Interviewer: The target is the Tat pathway signal sequence domain protein from Rhodobacterales.

Target sequence: MRISTLWHIAIVLSVAAPAAAEEVANEQKISVELNTAQTTDTACRLSFLIQNDHAADIDRAAYEAVLFNAEGGVQQLTLLDFGALPAGRARVRQFEFAGMACSGLSSILINGASTCEAEGLGADVCATTLELSSRTEIGLLG

Starting minibinder: MKLLKKFSKGNKSVYVLYIGDTDDPDDPNSIVFLNPSPPEYPGDDMIVKIKAKRFKKYKDAMKAYEKKVKELKQ

Predicted structure:
Amino acid sequence: MRISTLWHIAIVLSVAAPAAAEEVANEQKISVELNTAQTTDTACRLSFLIQNDHAADIDRAAYEAVLFNAEGGVQQLTLLDFGALPAGRARVRQFEFAGMACSGLSSILINGASTCEAEGLGADVCATTLELSSRTEIGLLG
Amino acid sequence: MKLLKKFSKGNKSVYVLYIGDTDDPDDPNSIVFLNPSPPEYPGDDMIVKIKAKRFKKYKDAMKAYEKKVKELKQ
């Protein structure tokens, strides 16, 4: 009896769930980075790099801020009025604080938005979509 | 911190700021009259010079505020 049984190699089709596509999202946010802190002869100059990632212009964004000294006490209360923030464009906004050296500052607290003129986005967008960072030794918190 | 008073006309502004929950209630710098410069736009960037005066008493900060408001309204 000459019967070779050929074994059929069954190709196992793996039921792979489609890999979940990685969420690639441009978060609609206002990114504020303390980019540089430079002591001048008479002032501390703080430079902020701000990016409005919303789809509409912000006509004016201003924030209440507290500058803290190295001991953790209040050095200066201020407003950071960044002015207009065009949609999708980074802007540099600089503030000079007379009578202080930047080395005397430990952190800056953003305490809330005092002004938010954002016709296409709503009045709450400046505070609710704010993201903070610092490239300096001075912390930016909020 | 609280923004107690605000006045603006054009690109000029004045403010009175108070931090009522400061961790140093004896700090005489908790009341600030703030008079920023009008913004300047050298090239594409904005710069503001911050002028601030600290007060121990709200009443004295209000005197500076009211004086500056009168100047801006003229």

Designer: Every structure and outcome here reflects a computed view of the interface, not a laboratory measurement.

Interviewer: The first round is N35F, at a binder loop residue with no steady target contact. I'm worried it might wreck binding. Should I be?

Designer: Yes, binding is predicted to worsen, so the starting design remains our baseline, the best so far. The variant cannot be placed reliably on the target, and the contacts don't explain why.

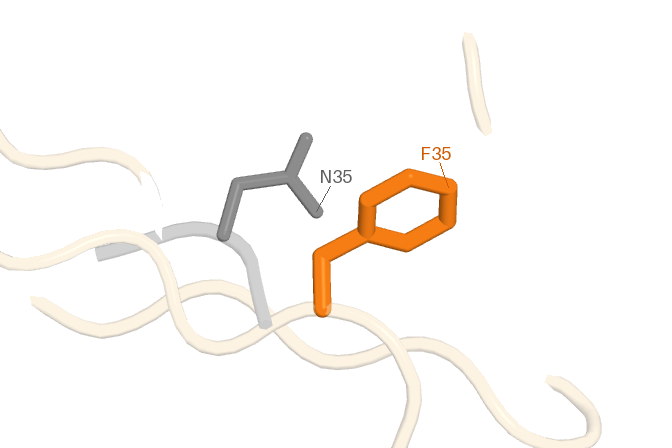
N35F overlaid on the earlier pose, with the old side chain gray and the new one orange; target residues, otherwise blue, are too distant to appear. Only one of the repeated predictions is pictured each time, with dashes for its possible hydrogen bonds; the text counts only contacts that most of the models share.

Interviewer: Next come P42Y and A52S. The binder's Pro42, in strand 4, has no lasting contact, while its Ala52, in strand 6, grazes target Gln76. Is binding worse or better?

Designer: Far better in the prediction, and both replacements enter the baseline. Binder Tyr42 hydrogen-bonds to target Gln94, and binder Ser52 to target Gln76. The binder's Asp44 also gains packing and a salt bridge with target Arg91, plus a backbone hydrogen bond to target Arg93. Hydroxyls plausibly suit these glutamines, though neither replacement can take the credit alone.

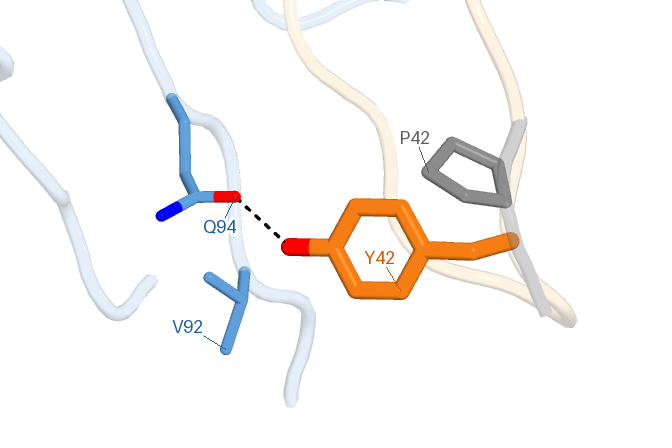
P42Y with target Val92 and Gln94.

Interviewer: Binder Leu17, in strand 2, rests against target Leu77, Thr78 and Leu79. Binder Met46, in strand 5, touches target Phe82 and Arg93 and pairs its backbone with Val92 and Gln94. Tell me whether L17N with M46L leaves binding better or worse than the baseline.

Designer: Far worse, as modelled, with no dependable bound arrangement. Asparagine may suit the leucine patch poorly, and branched leucine may not fit where flexible methionine does, but I can't separate the effects.

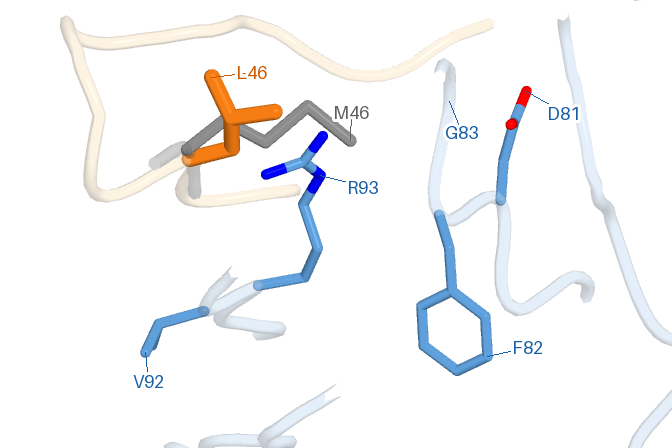
M46L with target Asp81, Phe82, Gly83, Val92 and Arg93.

Interviewer: L17W changes that same leucine, and comes with I47H in strand 5, where binder Ile47 contacts target Arg45, Gln94 and Glu96. Which binds more tightly, this variant or the baseline?

Designer: The baseline, by a wide predicted margin. Binder Trp17 touches target Glu64 and Leu77 but leaves Thr78 and Leu79, and binder Val32 loses target Leu77. Binder His47 hydrogen-bonds to target Glu96 but gives up Arg45. Either ring may disturb the close fit of the aliphatic side chains.

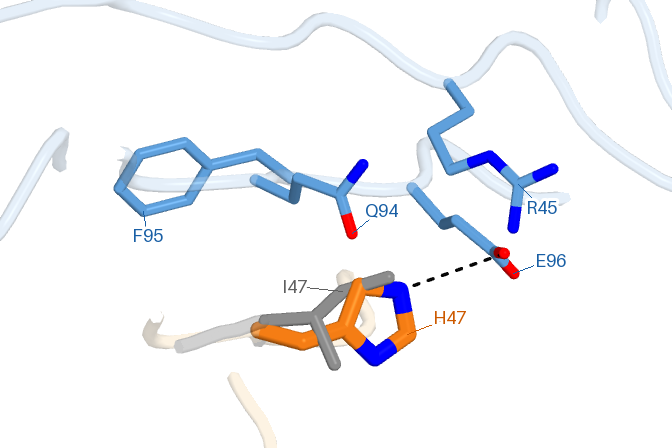
I47H with target Arg45, Gln94, Phe95 and Glu96.

Interviewer: Binder Tyr15, in strand 2, leans on target Leu79. Binder Asp45, in strand 5, touches target Val92, hydrogen-bonds to its backbone and forms a salt bridge with target Arg93. If Y15R and D45I were the only differences, would binding remain the same?

Designer: No, it is expected to fall sharply, and no convincing complex emerges. Isoleucine cannot supply aspartate's polar interactions, and arginine brings charge to a hydrophobic patch. Either could be responsible.

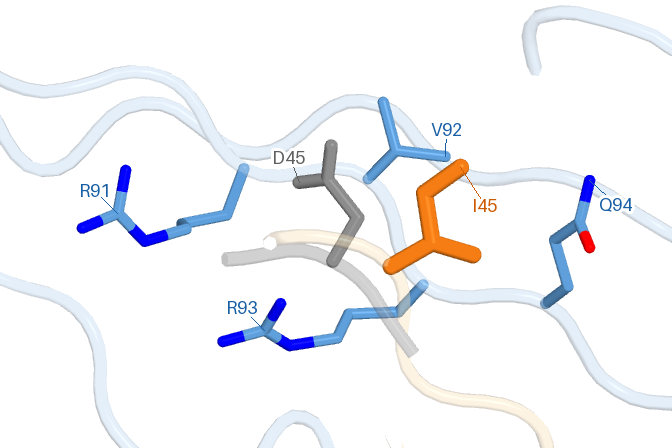
D45I with target Arg91, Val92, Arg93 and Gln94.

Interviewer: D44E lengthens the binder loop aspartate that engages target Arg91 and Arg93, while M46A trims the methionine lying against target Phe82 and Arg93. Is the pair tolerated without loss of affinity?

Designer: No, predicted affinity drops. Binder Glu44 only brushes target Val92, and binder Ala46 scarcely reaches target Gln94. The salt bridge and backbone bonds at these positions disappear. Keeping the charge is apparently insufficient when its reach and the neighboring packing both change.

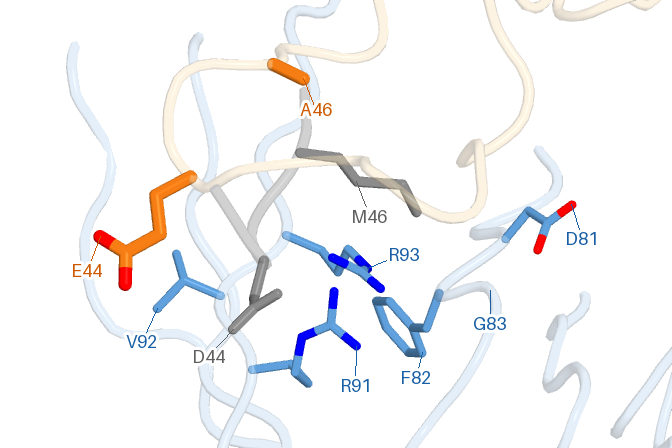
M46A and D44E with target residues including Phe82, Arg91, Val92 and Arg93.

Interviewer: Now D45V alone replaces the aspartate that holds target Val92 and Arg93. Should I worry about it wrecking binding?

Designer: Yes, binding is predicted to worsen greatly. Binder Val45 sits against target Val92 and Gln94, without the hydrogen bond or salt bridge. Binder Tyr42 also loses target Gln94, and binder Ile47 loses target Arg45 and Glu96. The carboxylate probably helps align this whole stretch.

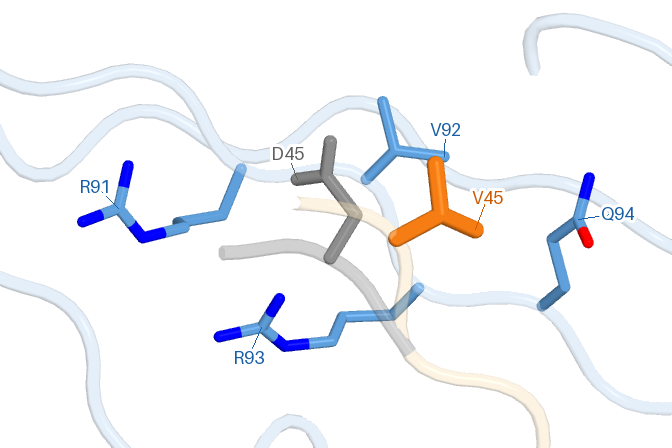
D45V with target Arg91, Val92, Arg93 and Gln94.

Interviewer: The binder's Ile19, in strand 2, and Val32, in strand 3, both touch target Leu77. Is binding worse or better with I19F and V32A?

Designer: Much worse, by the prediction. Both positions still touch target Leu77, and binder Phe19 adds target Val74. However, binder Leu34 loses target Thr78 and Leu79, and binder Tyr42 loses its bond to target Gln94. Enlarging one side chain while shrinking the other may tilt the binder's sheet.

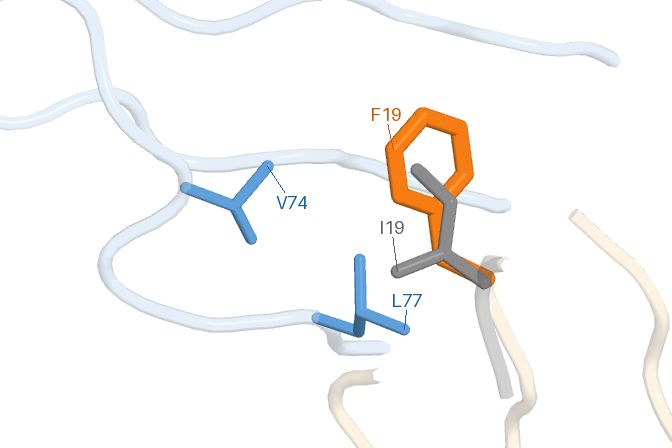
I19F with target Val74 and Leu77.

Interviewer: L17I alters the leucine over target Leu77, Thr78 and Leu79, and K49G removes a strand 5 lysine that skims target Glu96. Tell me whether they leave binding better or worse.

Designer: Predicted binding is far worse, and the binder's placement becomes uncertain. Isoleucine branches closer to the backbone and may fit the patch badly, while glycine may loosen the pairing strand. This round can't distinguish those explanations.

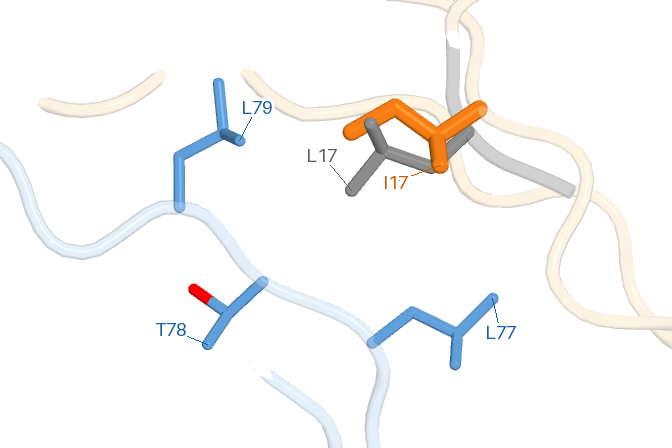
L17I overlaid on the earlier pose, with target Leu77, Thr78 and Leu79.

Interviewer: In strand 6, binder Ser52 hydrogen-bonds to target Gln76, and binder Arg54 to the backbone of target Gln75. Compare the S52Q and R54F variant with the baseline: which binds more tightly?

Designer: The baseline is predicted to, by a lot. Binder Gln52 still bonds to target Gln76 and packs against it, but binder Phe54 only grazes target Gln75 and Gln76. Binder Leu17 also slips off target Thr78 and Leu79. Losing arginine's hydrogen bond may contribute, as may the longer glutamine.

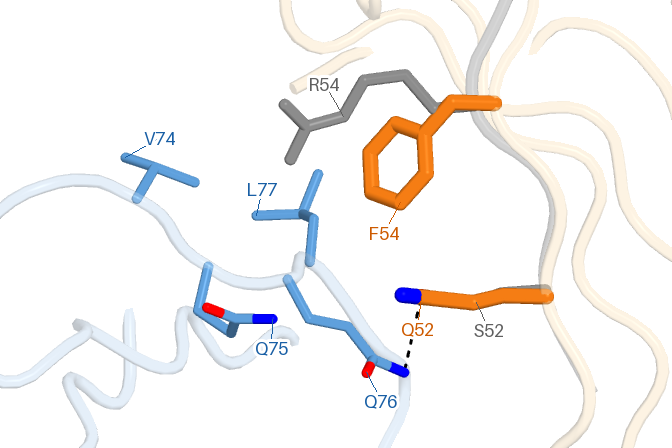
S52Q and R54F with target Val74, Gln75, Gln76 and Leu77.

Interviewer: Binder Leu34, in strand 3, covers target Thr78 and Leu79. Binder Ile50, in a loop, meets target Phe95 and Phe97 and pairs its backbone with Glu96. With only L34F and I50Y changed, would binding stay the same?

Designer: No, computed binding decreases steeply, leaving no trustworthy docked structure. My inference is that at least one of these sites lacks room for an aromatic ring.

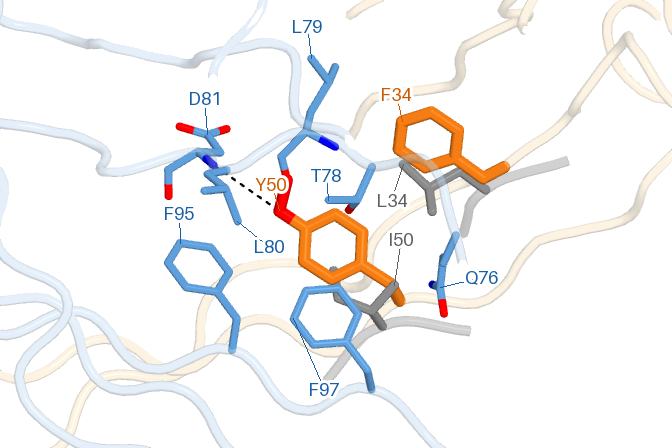
I50Y and L34F with target residues including Thr78, Leu79, Phe95 and Phe97.

Interviewer: Binder Leu3, in strand 1, lightly touches target Glu64 and Ser114, and binder Ile47 lies against target Arg45, Gln94 and Glu96. Are L3R and I47Y tolerated without losing affinity?

Designer: No, modelled affinity is lower. Binder Arg3 finds no steady partner. Binder Tyr47 hydrogen-bonds to target Glu96 but loses Arg45, as histidine did. The links from binder Tyr42 to target Gln94 and binder Asp45 to target Arg93 also go, so the new bond may not repay the disruption.

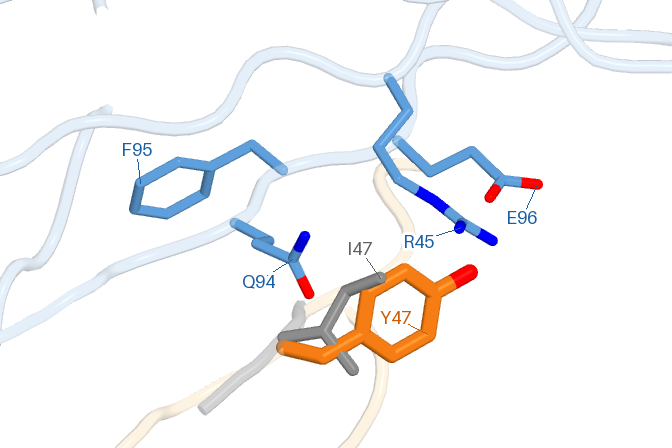
I47Y with target Arg45, Gln94, Phe95 and Glu96.

Interviewer: D45V again removes the partner of target Val92 and Arg93, now alongside V48N. Binder Val48, in strand 5, touches target Phe95 and pairs its backbone with Gln94 and Glu96. Should I fear for binding?

Designer: Yes, it is predicted to be far weaker. Binder Asn48 keeps valine's contacts, while binder Val45 again touches target Val92 and Gln94 without aspartate's polar bonds. D45V alone could account for the drop, so the effect of V48N stays unclear.

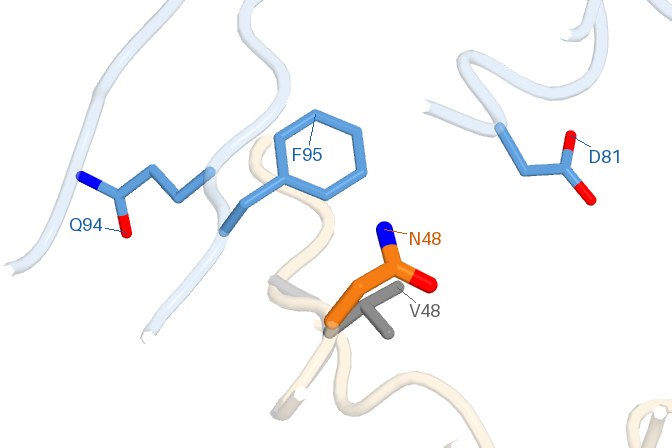
V48N with target Asp81, Gln94 and Phe95.

Interviewer: At the binder's tip, Met1 contacts target Glu64, Ala65 and Leu77, while binder Asp44 engages target Arg91 and Arg93. Is binding worse or better with M1N and D44W?

Designer: Worse, as computed. Binder Asn1 keeps only target Leu77. Binder Trp44 retains the packing against target Arg91 and the backbone bond to Arg93, but has no salt bridge. The lost charge pairing, the reduced packing at the tip, or both could explain it.

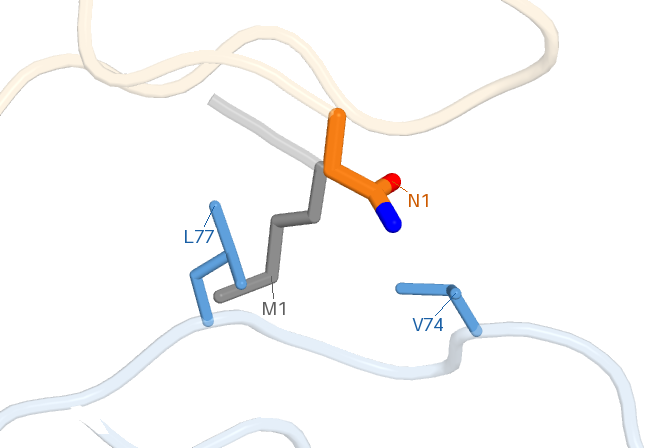
M1N with target Val74 and Leu77, the old binder overlaid on the new pose.

Interviewer: V32T changes the strand 3 valine resting on target Leu77. Tell me whether that leaves binding better or worse.

Designer: Better in the prediction, so it joins the baseline. Binder Thr32 still touches target Leu77, and binder Ile50 gains a backbone hydrogen bond with target Ala98. Threonine's valine-like shape probably preserves the fit. The extra bond also appears in losing variants, though, so the contacts don't fully explain the gain.

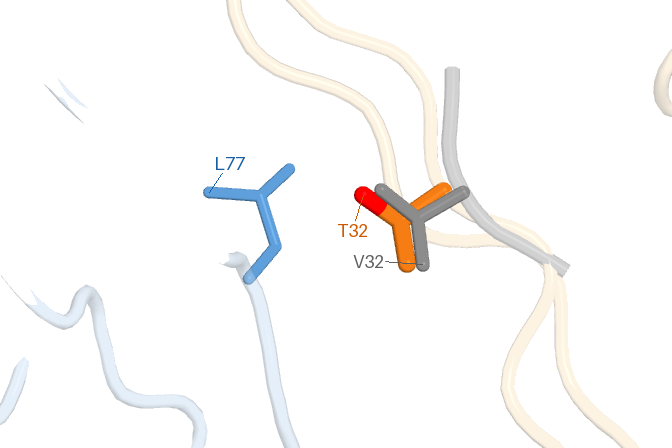
V32T with target Leu77.

Interviewer: I19L changes another partner of target Leu77, and N35F returns at the loop position without steady contacts. Which binds more tightly, this variant or the updated baseline?

Designer: The variant is predicted to, and both replacements carry forward. Binder Leu19 reaches target Val74 as well as Leu77, binder Phe35 has no stable contact, and the bond to target Ala98 disappears. Broader hydrophobic coverage is a plausible reason, especially since N35F alone fared worse. But that was on a different baseline, and I19L is never tried alone.

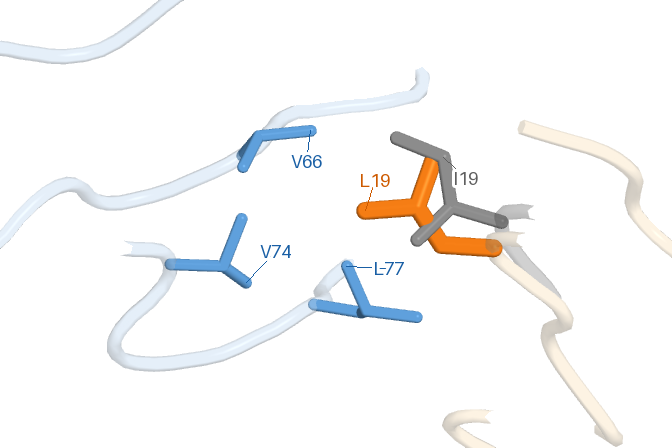
I19L with target Val66, Val74 and Leu77.

Interviewer: Binder Phe33, in strand 3, has no consistent contact, and binder Ile47 still meets target Arg45, Gln94 and Glu96. If F33M and I47L were the only differences, would binding remain the same?

Designer: Yes, predicted binding is about equal, so the baseline stands. Binder Met33 gains no steady contact, and binder Leu47 trades target Arg45 for Phe95 while keeping the other two. Elsewhere, the bond to target Ala98 returns and binder Leu19 loses target Val74. The gains and losses may cancel.

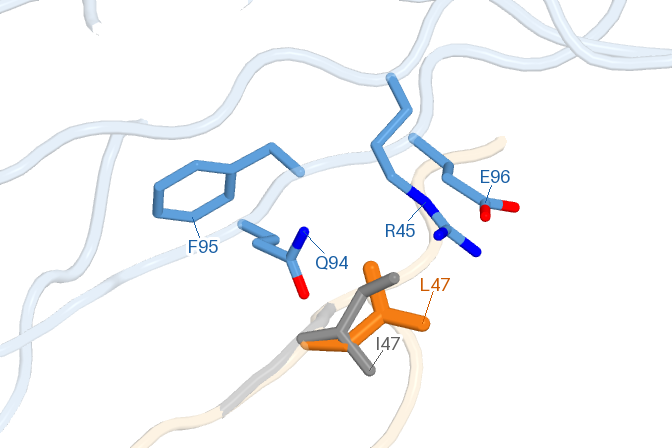
I47L with target Arg45, Gln94, Phe95 and Glu96.

Interviewer: Which design is best overall?

Designer: The one carrying I19L, V32T, N35F, P42Y and A52S. Its interface is confidently modelled, and its predicted binding is far better than the starting design's.

Final sequence: MKLLKKFSKGNKSVYVLYLGDTDDPDDPNSITFLFPSPPEYYGDDMIVKIKSKRFKKYKDAMKAYEKKVKELKQ

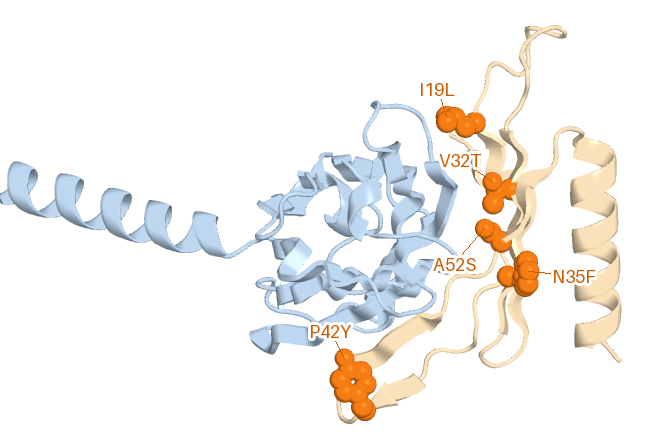
The final complex, with the target pale blue, the binder pale orange and side chains that differ from the start as orange spheres.

Interviewer: What does this target want from a binder?

Designer: The predictions favor backbone pairing with target Val92, Gln94 and Glu96, supplied by binder Met46, Val48 and Ile50, whose hydrophobic side chains cover target Phe82, Phe95 and Phe97. Alongside, they favor aspartates at binder positions 44 and 45, facing target Arg91 and Arg93. The evidence is cleanest for position 45.

The target patch around Val74, Leu77 and Leu79 appears to suit moderate bulk: leucines at binder positions 17, 19 and 34, and threonine at 32, flanked by Met1 and Tyr15. Around the edges, the predictions favor hydrogen-bonding side chains, with binder Tyr42, Ser52 and Arg54 reaching target Gln94, Gln76 and the Gln75 backbone, respectively. Binder position 47 seems to accept isoleucine or leucine.

They argue against making binder Asp45 hydrophobic and, less certainly because the replacements come in pairs, against altering binder Leu17 or Met46 or putting rings at positions 19, 34, 47 and 50. In these predictions, a new contact seldom pays when established packing and charge pairs are lost with it.